Q: How does a binder cover a greasy patch whose border is crowded with charges? That is the problem at this mostly helical site on ATP synthase subunit delta from a Spirochaetota bacterium.

The target sequence is: MTTVAGNDVSRTYASALLEIAQQKNMLPAIEEEMVFLAGLVKEDRELMLYLNAPGISRDSKKDLIDKIFNGKLSDVMVNFIKVLIDNNRQSLIKEINQSLADEIDIINNRQRVKITTSAKLGADMLQKIKDTLTEKFKKVIILDEVIDQKIIGGVVIKVGDLIIDGSLAKDLKNIREKLLLSKIRSEMVYED

The starting minibinder is: SAQRFLEKMIERFRMVFPDDPEEFESLKEAAQGLAEKYDDNQAYLDLKILLRVFKRYLKANGGDEDVIELIDEMLEEIEEAEQ

Predicted complex (target, then binder):
């Protein structure tokens, strides 16, 4: 699969990190640390401005990384960040995280599914949806529930970049209707 | 100055972290290294980043809310000191 030029570089770094993480038997830790790092750089604008500043030496940037992540990230991850700084690729951290997550999902036979509703679903309903998707896709399902008041009734399910087709939507309608004879229907009714 | 703020920060954290000396020493070492800068504005920026990273780490790992609150107070004090 070809990519935008930055994505190709991001895949290269993600694959390298994955390989090292597997070699050292640190894949769960590295996955968790990369998510933490990506979240941090998304929300801390001053950190990213610092790392991208052309007037600050690479040694100073790496010293900051050592200090702020001491005892918080593994040596593998700290060294990885320093490699990014040395190659002026620190701005790609979010893309690298996405590429790494994608590769790990493939390895673990996982499918991430976004489920959008106008009101929070009960745990029993979420489990039934997860079970249905597991049977349909034959993968470990990771649900991401999003509440969007703009949706008027029903459920929107997104698998990867695609919105679920009519056959899966039909399966979920059947689940909902079987539950109309129970308390679950009252929890799915959208209220003003 | 940034050094004076650092001394206050260390004292306040010592009182909050009586039962977690490794985490306190890690923070102290990092903060001392960042506060050695000649430029107080740069030292304050680096200390704010350190504190925000530490706060995020604590939230991700179920850290003590009293420590998180102290971090927020210290971030406000740095903002005042930068003026």

A: It has to bury nonpolar surface without leaving charged groups cut off from both water and partners. The binder's third helix lies across target Phe36, Leu40, Leu47, Leu64, Ile68 and Phe69. Target Glu43, Asp44 and Glu46 form an acidic rim, while the binder's second helix passes target Lys67. Every structure and binding outcome here is computed rather than measured. Each mutant is compared with the reference, the best design so far.

Q: Does Arg56→Val with Tyr57→Ala reduce how well the binder holds onto the target?

A: Yes, the predicted hold is greatly reduced. Binder Arg56 lies over target Phe36, Gly39 and Leu40 and pairs with Glu43, while binder Tyr57 touches target Phe36 and Lys72. The mutant cannot be placed reliably. Its smaller side chains probably give up both coverage and a salt bridge, though neither edit can be blamed alone.

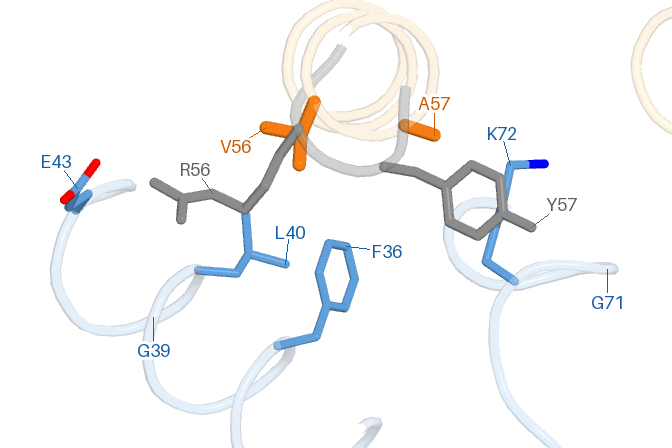
Arg56→Val and Tyr57→Ala are laid onto the earlier pose, old side chains gray and new ones orange, with target residues including Phe36, Glu43 and Lys72 in blue. Here and below, any dashes link polar atoms that lie close in one sampled model; only those that persist from model to model count as bonds in the text.

Q: Is Arg52→Ala likely to be harmful to binding?

A: Yes, it is predicted to be very harmful. From the third helix, binder Arg52 forms salt bridges with target Asp44 and Glu46. Alanine has neither the reach nor the charge for that, which may be why no dependable binding arrangement emerges.

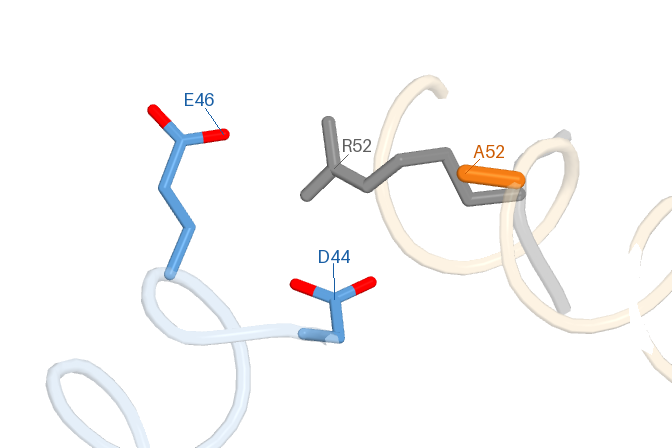
Arg52→Ala is overlaid on the earlier pose beside target Asp44 and Glu46.

Q: In what direction, if any, would Arg52→Glu move binding?

A: Sharply downward in the prediction, again leaving the binder's placement uncertain. Glutamate is longer than alanine, but it would face target Asp44 and Glu46 with their own charge, probably turning attraction into repulsion.

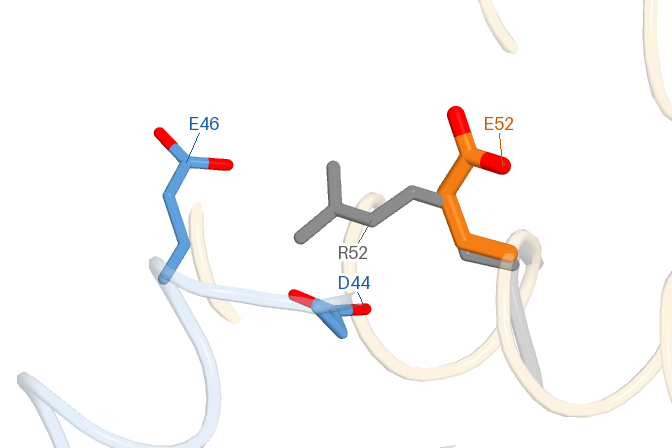
Arg52→Glu is superimposed on the earlier pose with target Asp44 and Glu46.

Q: What would you expect Ser26→Asn to do to binding strength, if anything?

A: It is expected to strengthen it, and this mutant becomes the reference. On the second helix, serine grazes target Asn70 and Lys72, and asparagine grazes only Asn70. These faint contacts do not explain the gain.

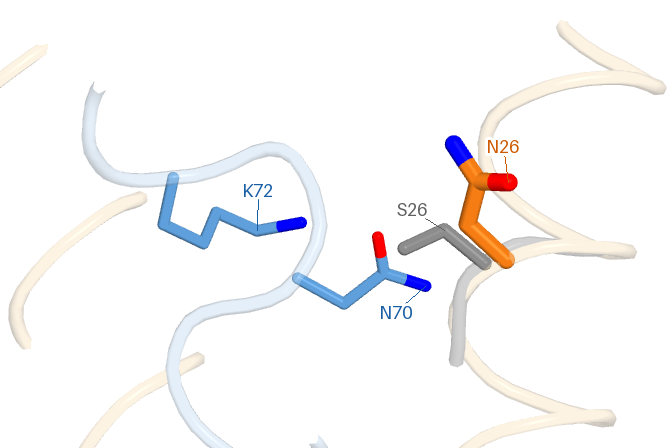
Ser26→Asn is shown near target Asn70 and Lys72.

Q: Does Phe54→Leu with Ala60→Phe loosen the binder's hold?

A: No, the modelled hold becomes firmer, and both edits are kept. Binder Leu54 rests against target Lys72 as phenylalanine does. Further along the third helix, Ala60 has no lasting partner, whereas Phe60 reaches target Glu32, Val35 and Phe36. The ring plausibly extends the buried surface, although this pair does not isolate its effect.

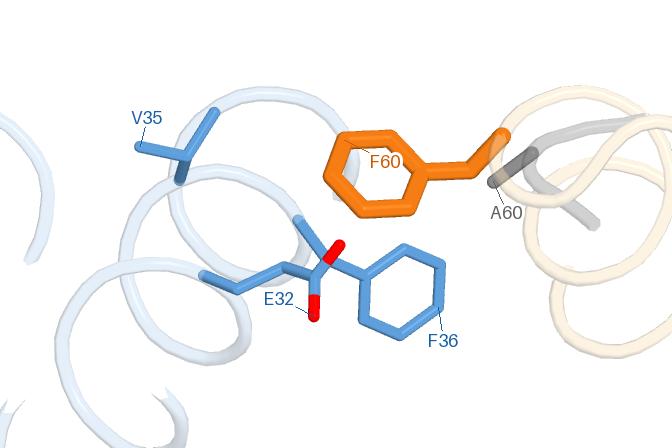
Ala60→Phe appears with target Glu32, Val35 and Phe36.

Q: Is Ile49→Leu with Val53→Met likely to harm binding?

A: Yes, the predicted harm is severe. These residues sit at the center of the interface, binder Ile49 against target Leu47 and Ile68, and binder Val53 against target Leu40, Ile68 and Phe69. The mutant finds no convincing fit. Both replacements are still hydrophobic, so altered branching or added length is the likelier trouble.

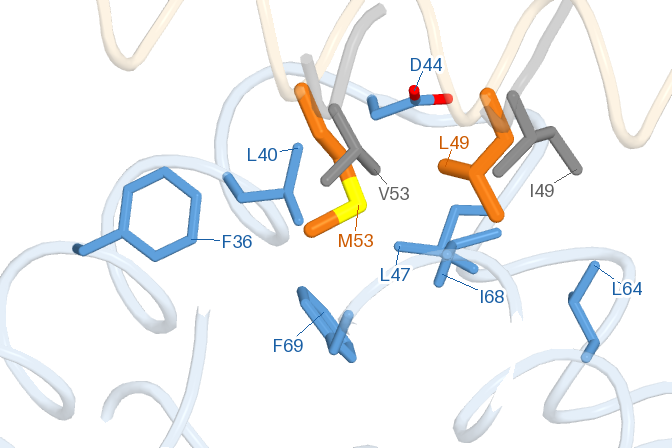
Ile49→Leu and Val53→Met are laid onto the earlier pose among target Leu40, Leu47, Ile68 and Phe69.

Q: Which way, if any, would Gly33→Asp with Gln42→Trp move binding?

A: Far downward, as computed. Binder Gly33 only skims target Lys67, and binder Gln42 only skims target Tyr50. In the mutant, the aspartate presses against that lysine, and the tryptophan covers target Tyr50 and Ile56. Contact increases, so it does not account for the loss.

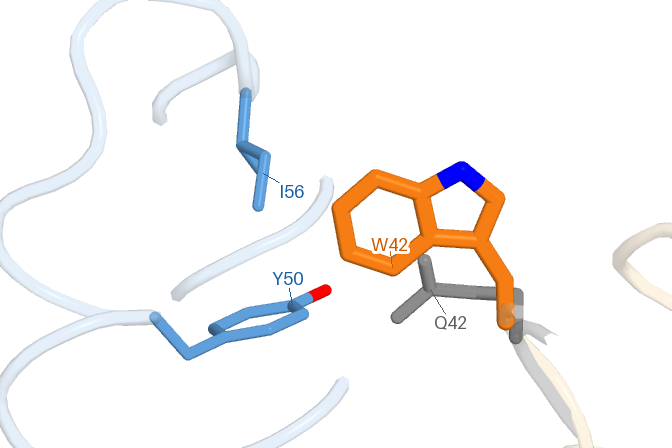
Gln42→Trp is drawn with target Tyr50 and Ile56.

Q: What would you expect from Glu29→Ala with Asp46→Ser?

A: Weaker predicted binding. On the second helix, Ala29 loses the glutamate's glancing contact with target Asn70. On the third, Asp46 leans on target Leu64, while Ser46 merely brushes target Tyr50 and Leu64. Shortening these side chains may leave the target less well covered.

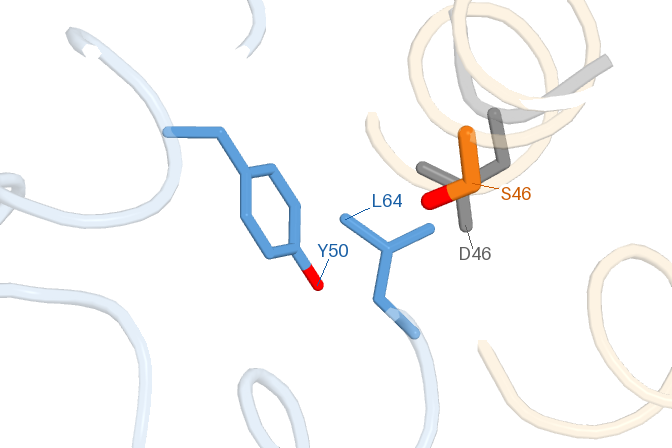
Asp46→Ser is shown beside target Tyr50 and Leu64.

Q: Does Lys37→Glu with Arg56→Lys reduce the hold on the target?

A: Yes, the predicted hold is reduced. Reversing the charge at binder position 37, on the second helix, removes a salt bridge to target Asp63. Binder Lys56 retains arginine's contacts with target Phe36, Gly39 and Leu40 and its pairing with Glu43. That points toward the lost bridge, without clearing the lysine edit.

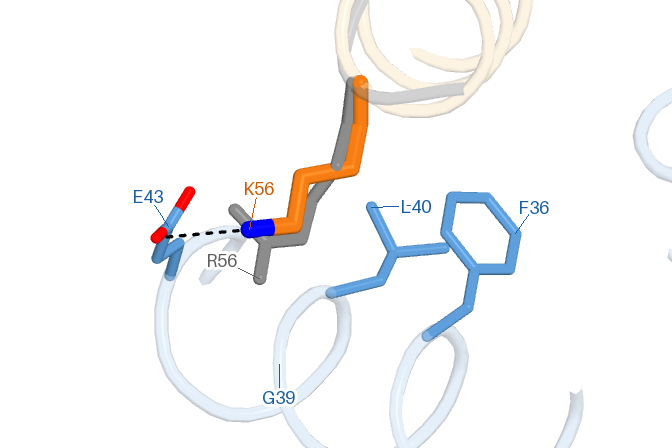
Arg56→Lys appears with target Phe36, Gly39, Leu40 and Glu43.

Q: Is Val53→Thr likely to be harmful?

A: Yes, on this reference it is predicted to be very harmful, and no trustworthy pose results. Threonine resembles valine in shape but trades a methyl for a hydroxyl. Burying that group against target Leu40, Ile68 and Phe69 may be costly in this particular setting.

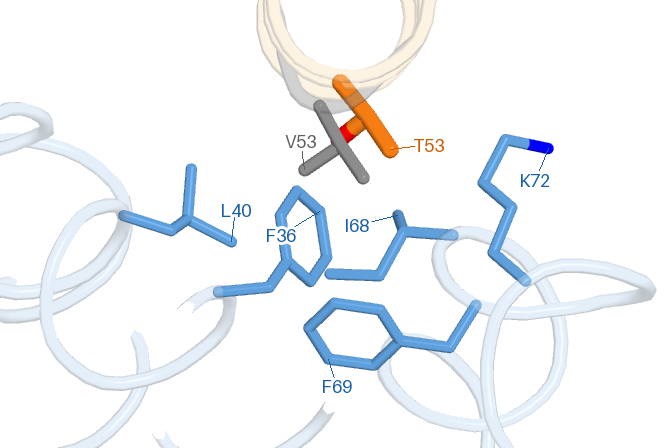
Val53→Thr is overlaid on the earlier pose near target Leu40, Ile68 and Phe69.

Q: In what direction, if any, would Ile49→Met with Val53→Leu shift binding?

A: Steeply downward in the prediction. The reference's isoleucine and valine together cover target Leu40, Leu47, Ile68 and Phe69, whereas the mutant has no well-defined placement. Like the earlier pair at these positions, it removes branching next to the backbone and lengthens residue 53, suggesting that shape matters here.

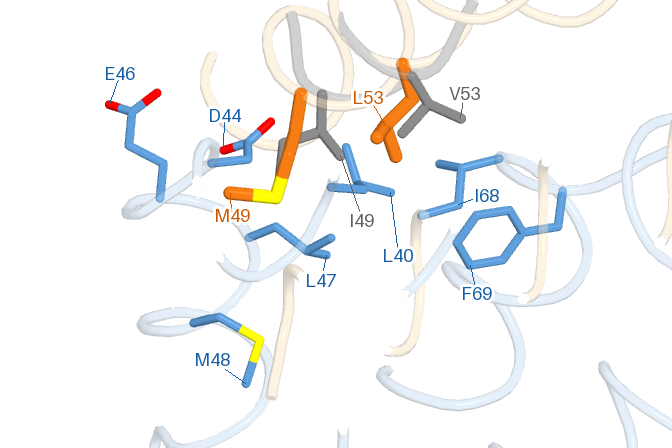
Ile49→Met and Val53→Leu are superimposed on the earlier pose with target Leu40, Leu47, Ile68 and Phe69.

Q: What would Asp46→Leu with Arg56→His do to binding strength, if anything?

A: The pair is expected to strengthen it, and both edits enter the reference. Binder Leu46 keeps the contact with target Leu64 and adds Tyr50, replacing a charge beside a largely nonpolar surface. Binder His56 still covers target Phe36, Gly39 and Leu40. It exchanges the salt bridge to target Glu43 for a hydrogen bond, and also hydrogen-bonds to the backbone of Phe36 and Leu40. Either edit could supply the gain.

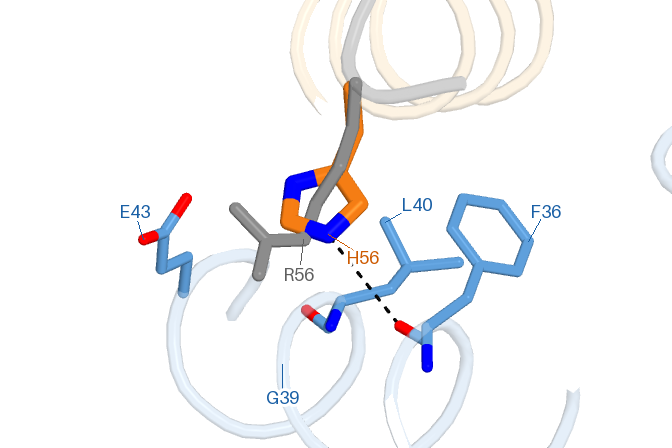
Arg56→His is drawn with target Phe36, Gly39, Leu40 and Glu43.

Q: Does Phe60→Leu reduce how well the binder holds on?

A: Yes, the computed hold is reduced. Phenylalanine spans target Glu32, Val35 and Phe36, but leucine reaches only Phe36. This single edit supports the idea that the broad ring is useful here.

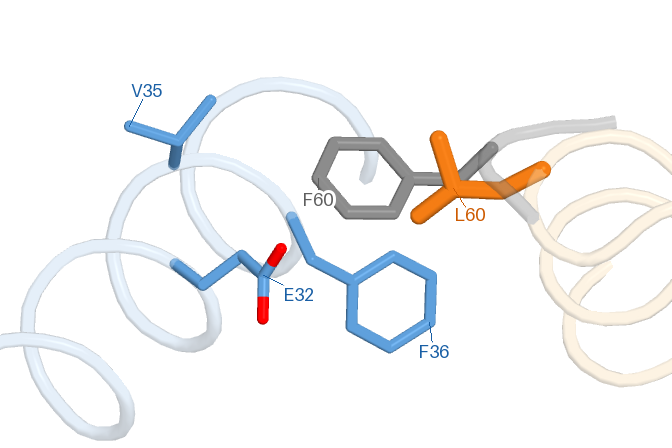
Phe60→Leu is shown against target Glu32, Val35 and Phe36.

Q: Is Leu46→Pro with Leu54→Ile likely to hurt binding?

A: Yes, it is predicted to hurt. Proline loses target Tyr50 and scarcely reaches Leu64, and isoleucine only grazes target Lys72. Elsewhere, binder Ala30 and Ile49 part from target Lys67 and Leu64, respectively. A new salt bridge from binder Glu23 to target Lys72 and a hydrogen bond from binder Tyr38 to target Tyr50 apparently fail to compensate. Proline may also distort the third helix.

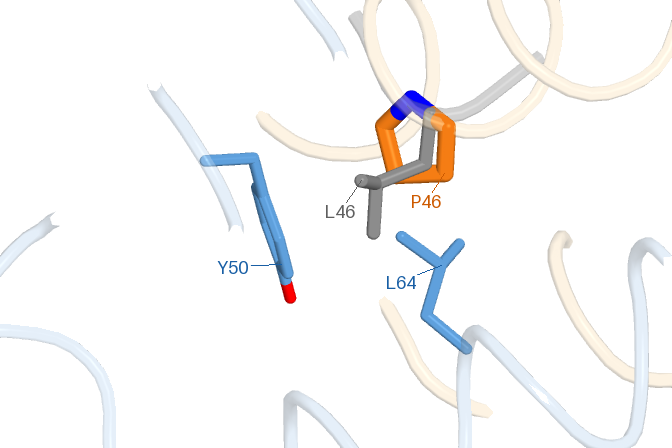
Leu46→Pro appears beside target Tyr50 and Leu64.

Q: Which way, if any, would Leu34→Ile with Val53→Thr move binding?

A: Upward in the prediction, and both edits are carried forward. On the second helix, Ile34 keeps leucine's contact with target Lys67, while binder Thr53 keeps valine's with target Leu40, Ile68 and Phe69. Salt bridges appear from binder Glu23 to target Lys72 and from binder Lys48 to target Glu46.

Val53→Thr alone fares far worse on the earlier reference, so its effect seems to depend on context. Binder Ile34, Leu46 or His56 might help accommodate it, but the contacts do not reveal which.

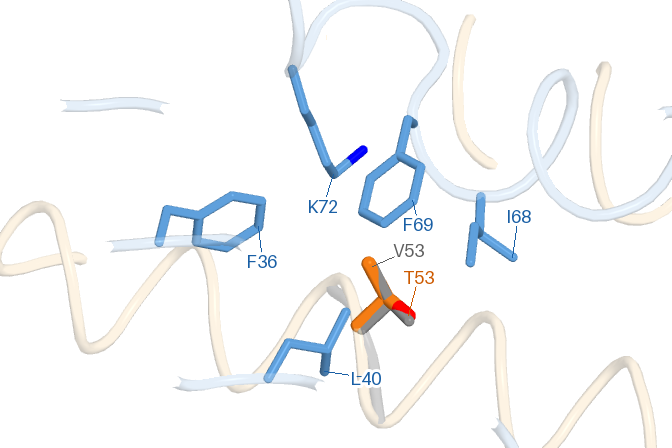
Val53→Thr is shown among target Leu40, Ile68 and Phe69.

Q: What would you expect Leu50→Tyr with Arg52→His to do to binding?

A: It is expected to weaken it greatly. Binder Tyr50 adds target Lys67 to leucine's contact with Ile68. Binder His52 still touches target Asp44, but the salt bridges to Asp44 and Glu46 vanish, as fits a shorter, mostly neutral side chain. Binder Ile49 gains contact with target Glu46 and Tyr50, yet binder Glu79 approaches the like-charged target Glu46, and binder Tyr38 loses its hydrogen bond to target Asp63. The other position 52 mutants make arginine's loss a plausible cause, though the tyrosine edit may contribute.

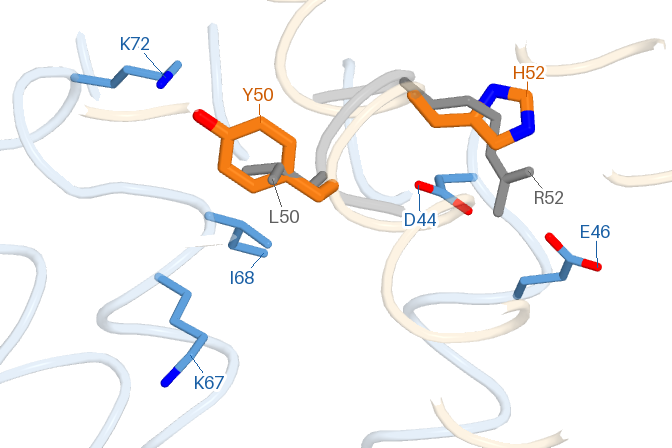
Leu50→Tyr and Arg52→His are drawn with target Asp44, Glu46, Lys67 and Ile68.

Q: Does Asn26→Ser with Gln42→Arg weaken the hold?

A: No, the predicted hold is about the same, and the reference stands. Binder Ser26 hydrogen-bonds to target Asn70, which asparagine only brushes, and binder Arg42 settles against target Tyr50, which glutamine hardly meets. Since Ser26→Asn alone is favorable in the starting design, these edits may offset each other.

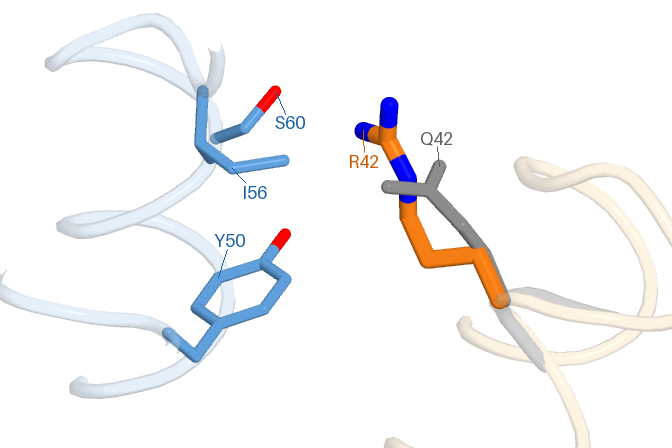
Gln42→Arg appears near target Tyr50, Ile56 and Ser60.

Q: Is Tyr38→Asn with Leu54→Gln likely to be harmful?

A: No, it is predicted to be roughly neutral, and neither edit is kept. In a binder loop, Asn38 gives up tyrosine's hydrogen bond to target Asp63. Binder Gln54 turns a faint contact with target Lys72 into a hydrogen bond, while binder Glu23 loses its salt bridge to that lysine. Gains and losses may balance.

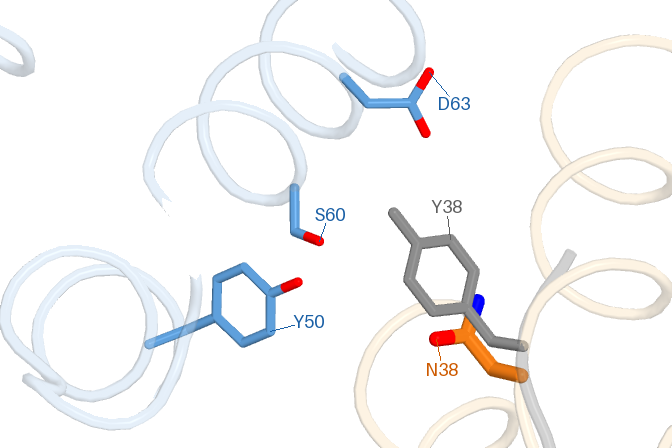
Tyr38→Asn is shown with target Tyr50, Ser60 and Asp63.

Q: Which design comes out best overall?

A: The one carrying Ser26→Asn, Leu34→Ile, Asp46→Leu, Val53→Thr, Phe54→Leu, Arg56→His and Ala60→Phe. Its predicted binding is far better than the starting design's, and its interface is modelled with confidence.

Its sequence is: SAQRFLEKMIERFRMVFPDDPEEFENLKEAAQGIAEKYDDNQAYLLLKILLRTLKHYLKFNGGDEDVIELIDEMLEEIEEAEQ

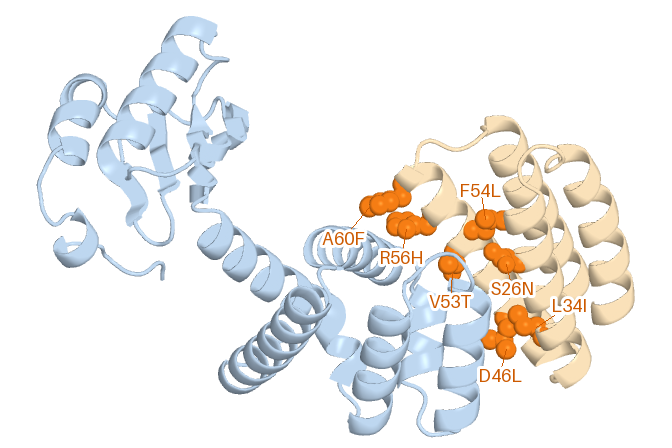
The whole final complex shows the target in pale blue and the binder in pale orange, with side chains that differ from the start as orange spheres.

Q: What does this target want from a binder?

A: The predictions favor a helix closely fitted to the nonpolar patch. That means leucine at binder position 46 against target Tyr50 and Leu64, binder Ile49 and Leu50 around target Ile68, and a small branched residue at 53, valine or, in a suitable context, threonine. Binder His56, Tyr57 and Phe60 gather rings around target Phe36, with histidine also bonding to the backbone.

At the border, they favor complementary charges: above all binder Arg52 facing target Asp44 and Glu46, accompanied by binder Lys48, Lys37 and Glu23 facing target Glu46, Asp63 and Lys72, respectively.

They disfavor replacing binder Arg52, shrinking 56 and 57 together, trimming the ring at 60, or putting leucine and methionine at 49 and 53 in either order. Serine or proline at 46, glutamate at 37, and Asp33 with Trp42 also look unfavorable, though that evidence comes only from paired edits.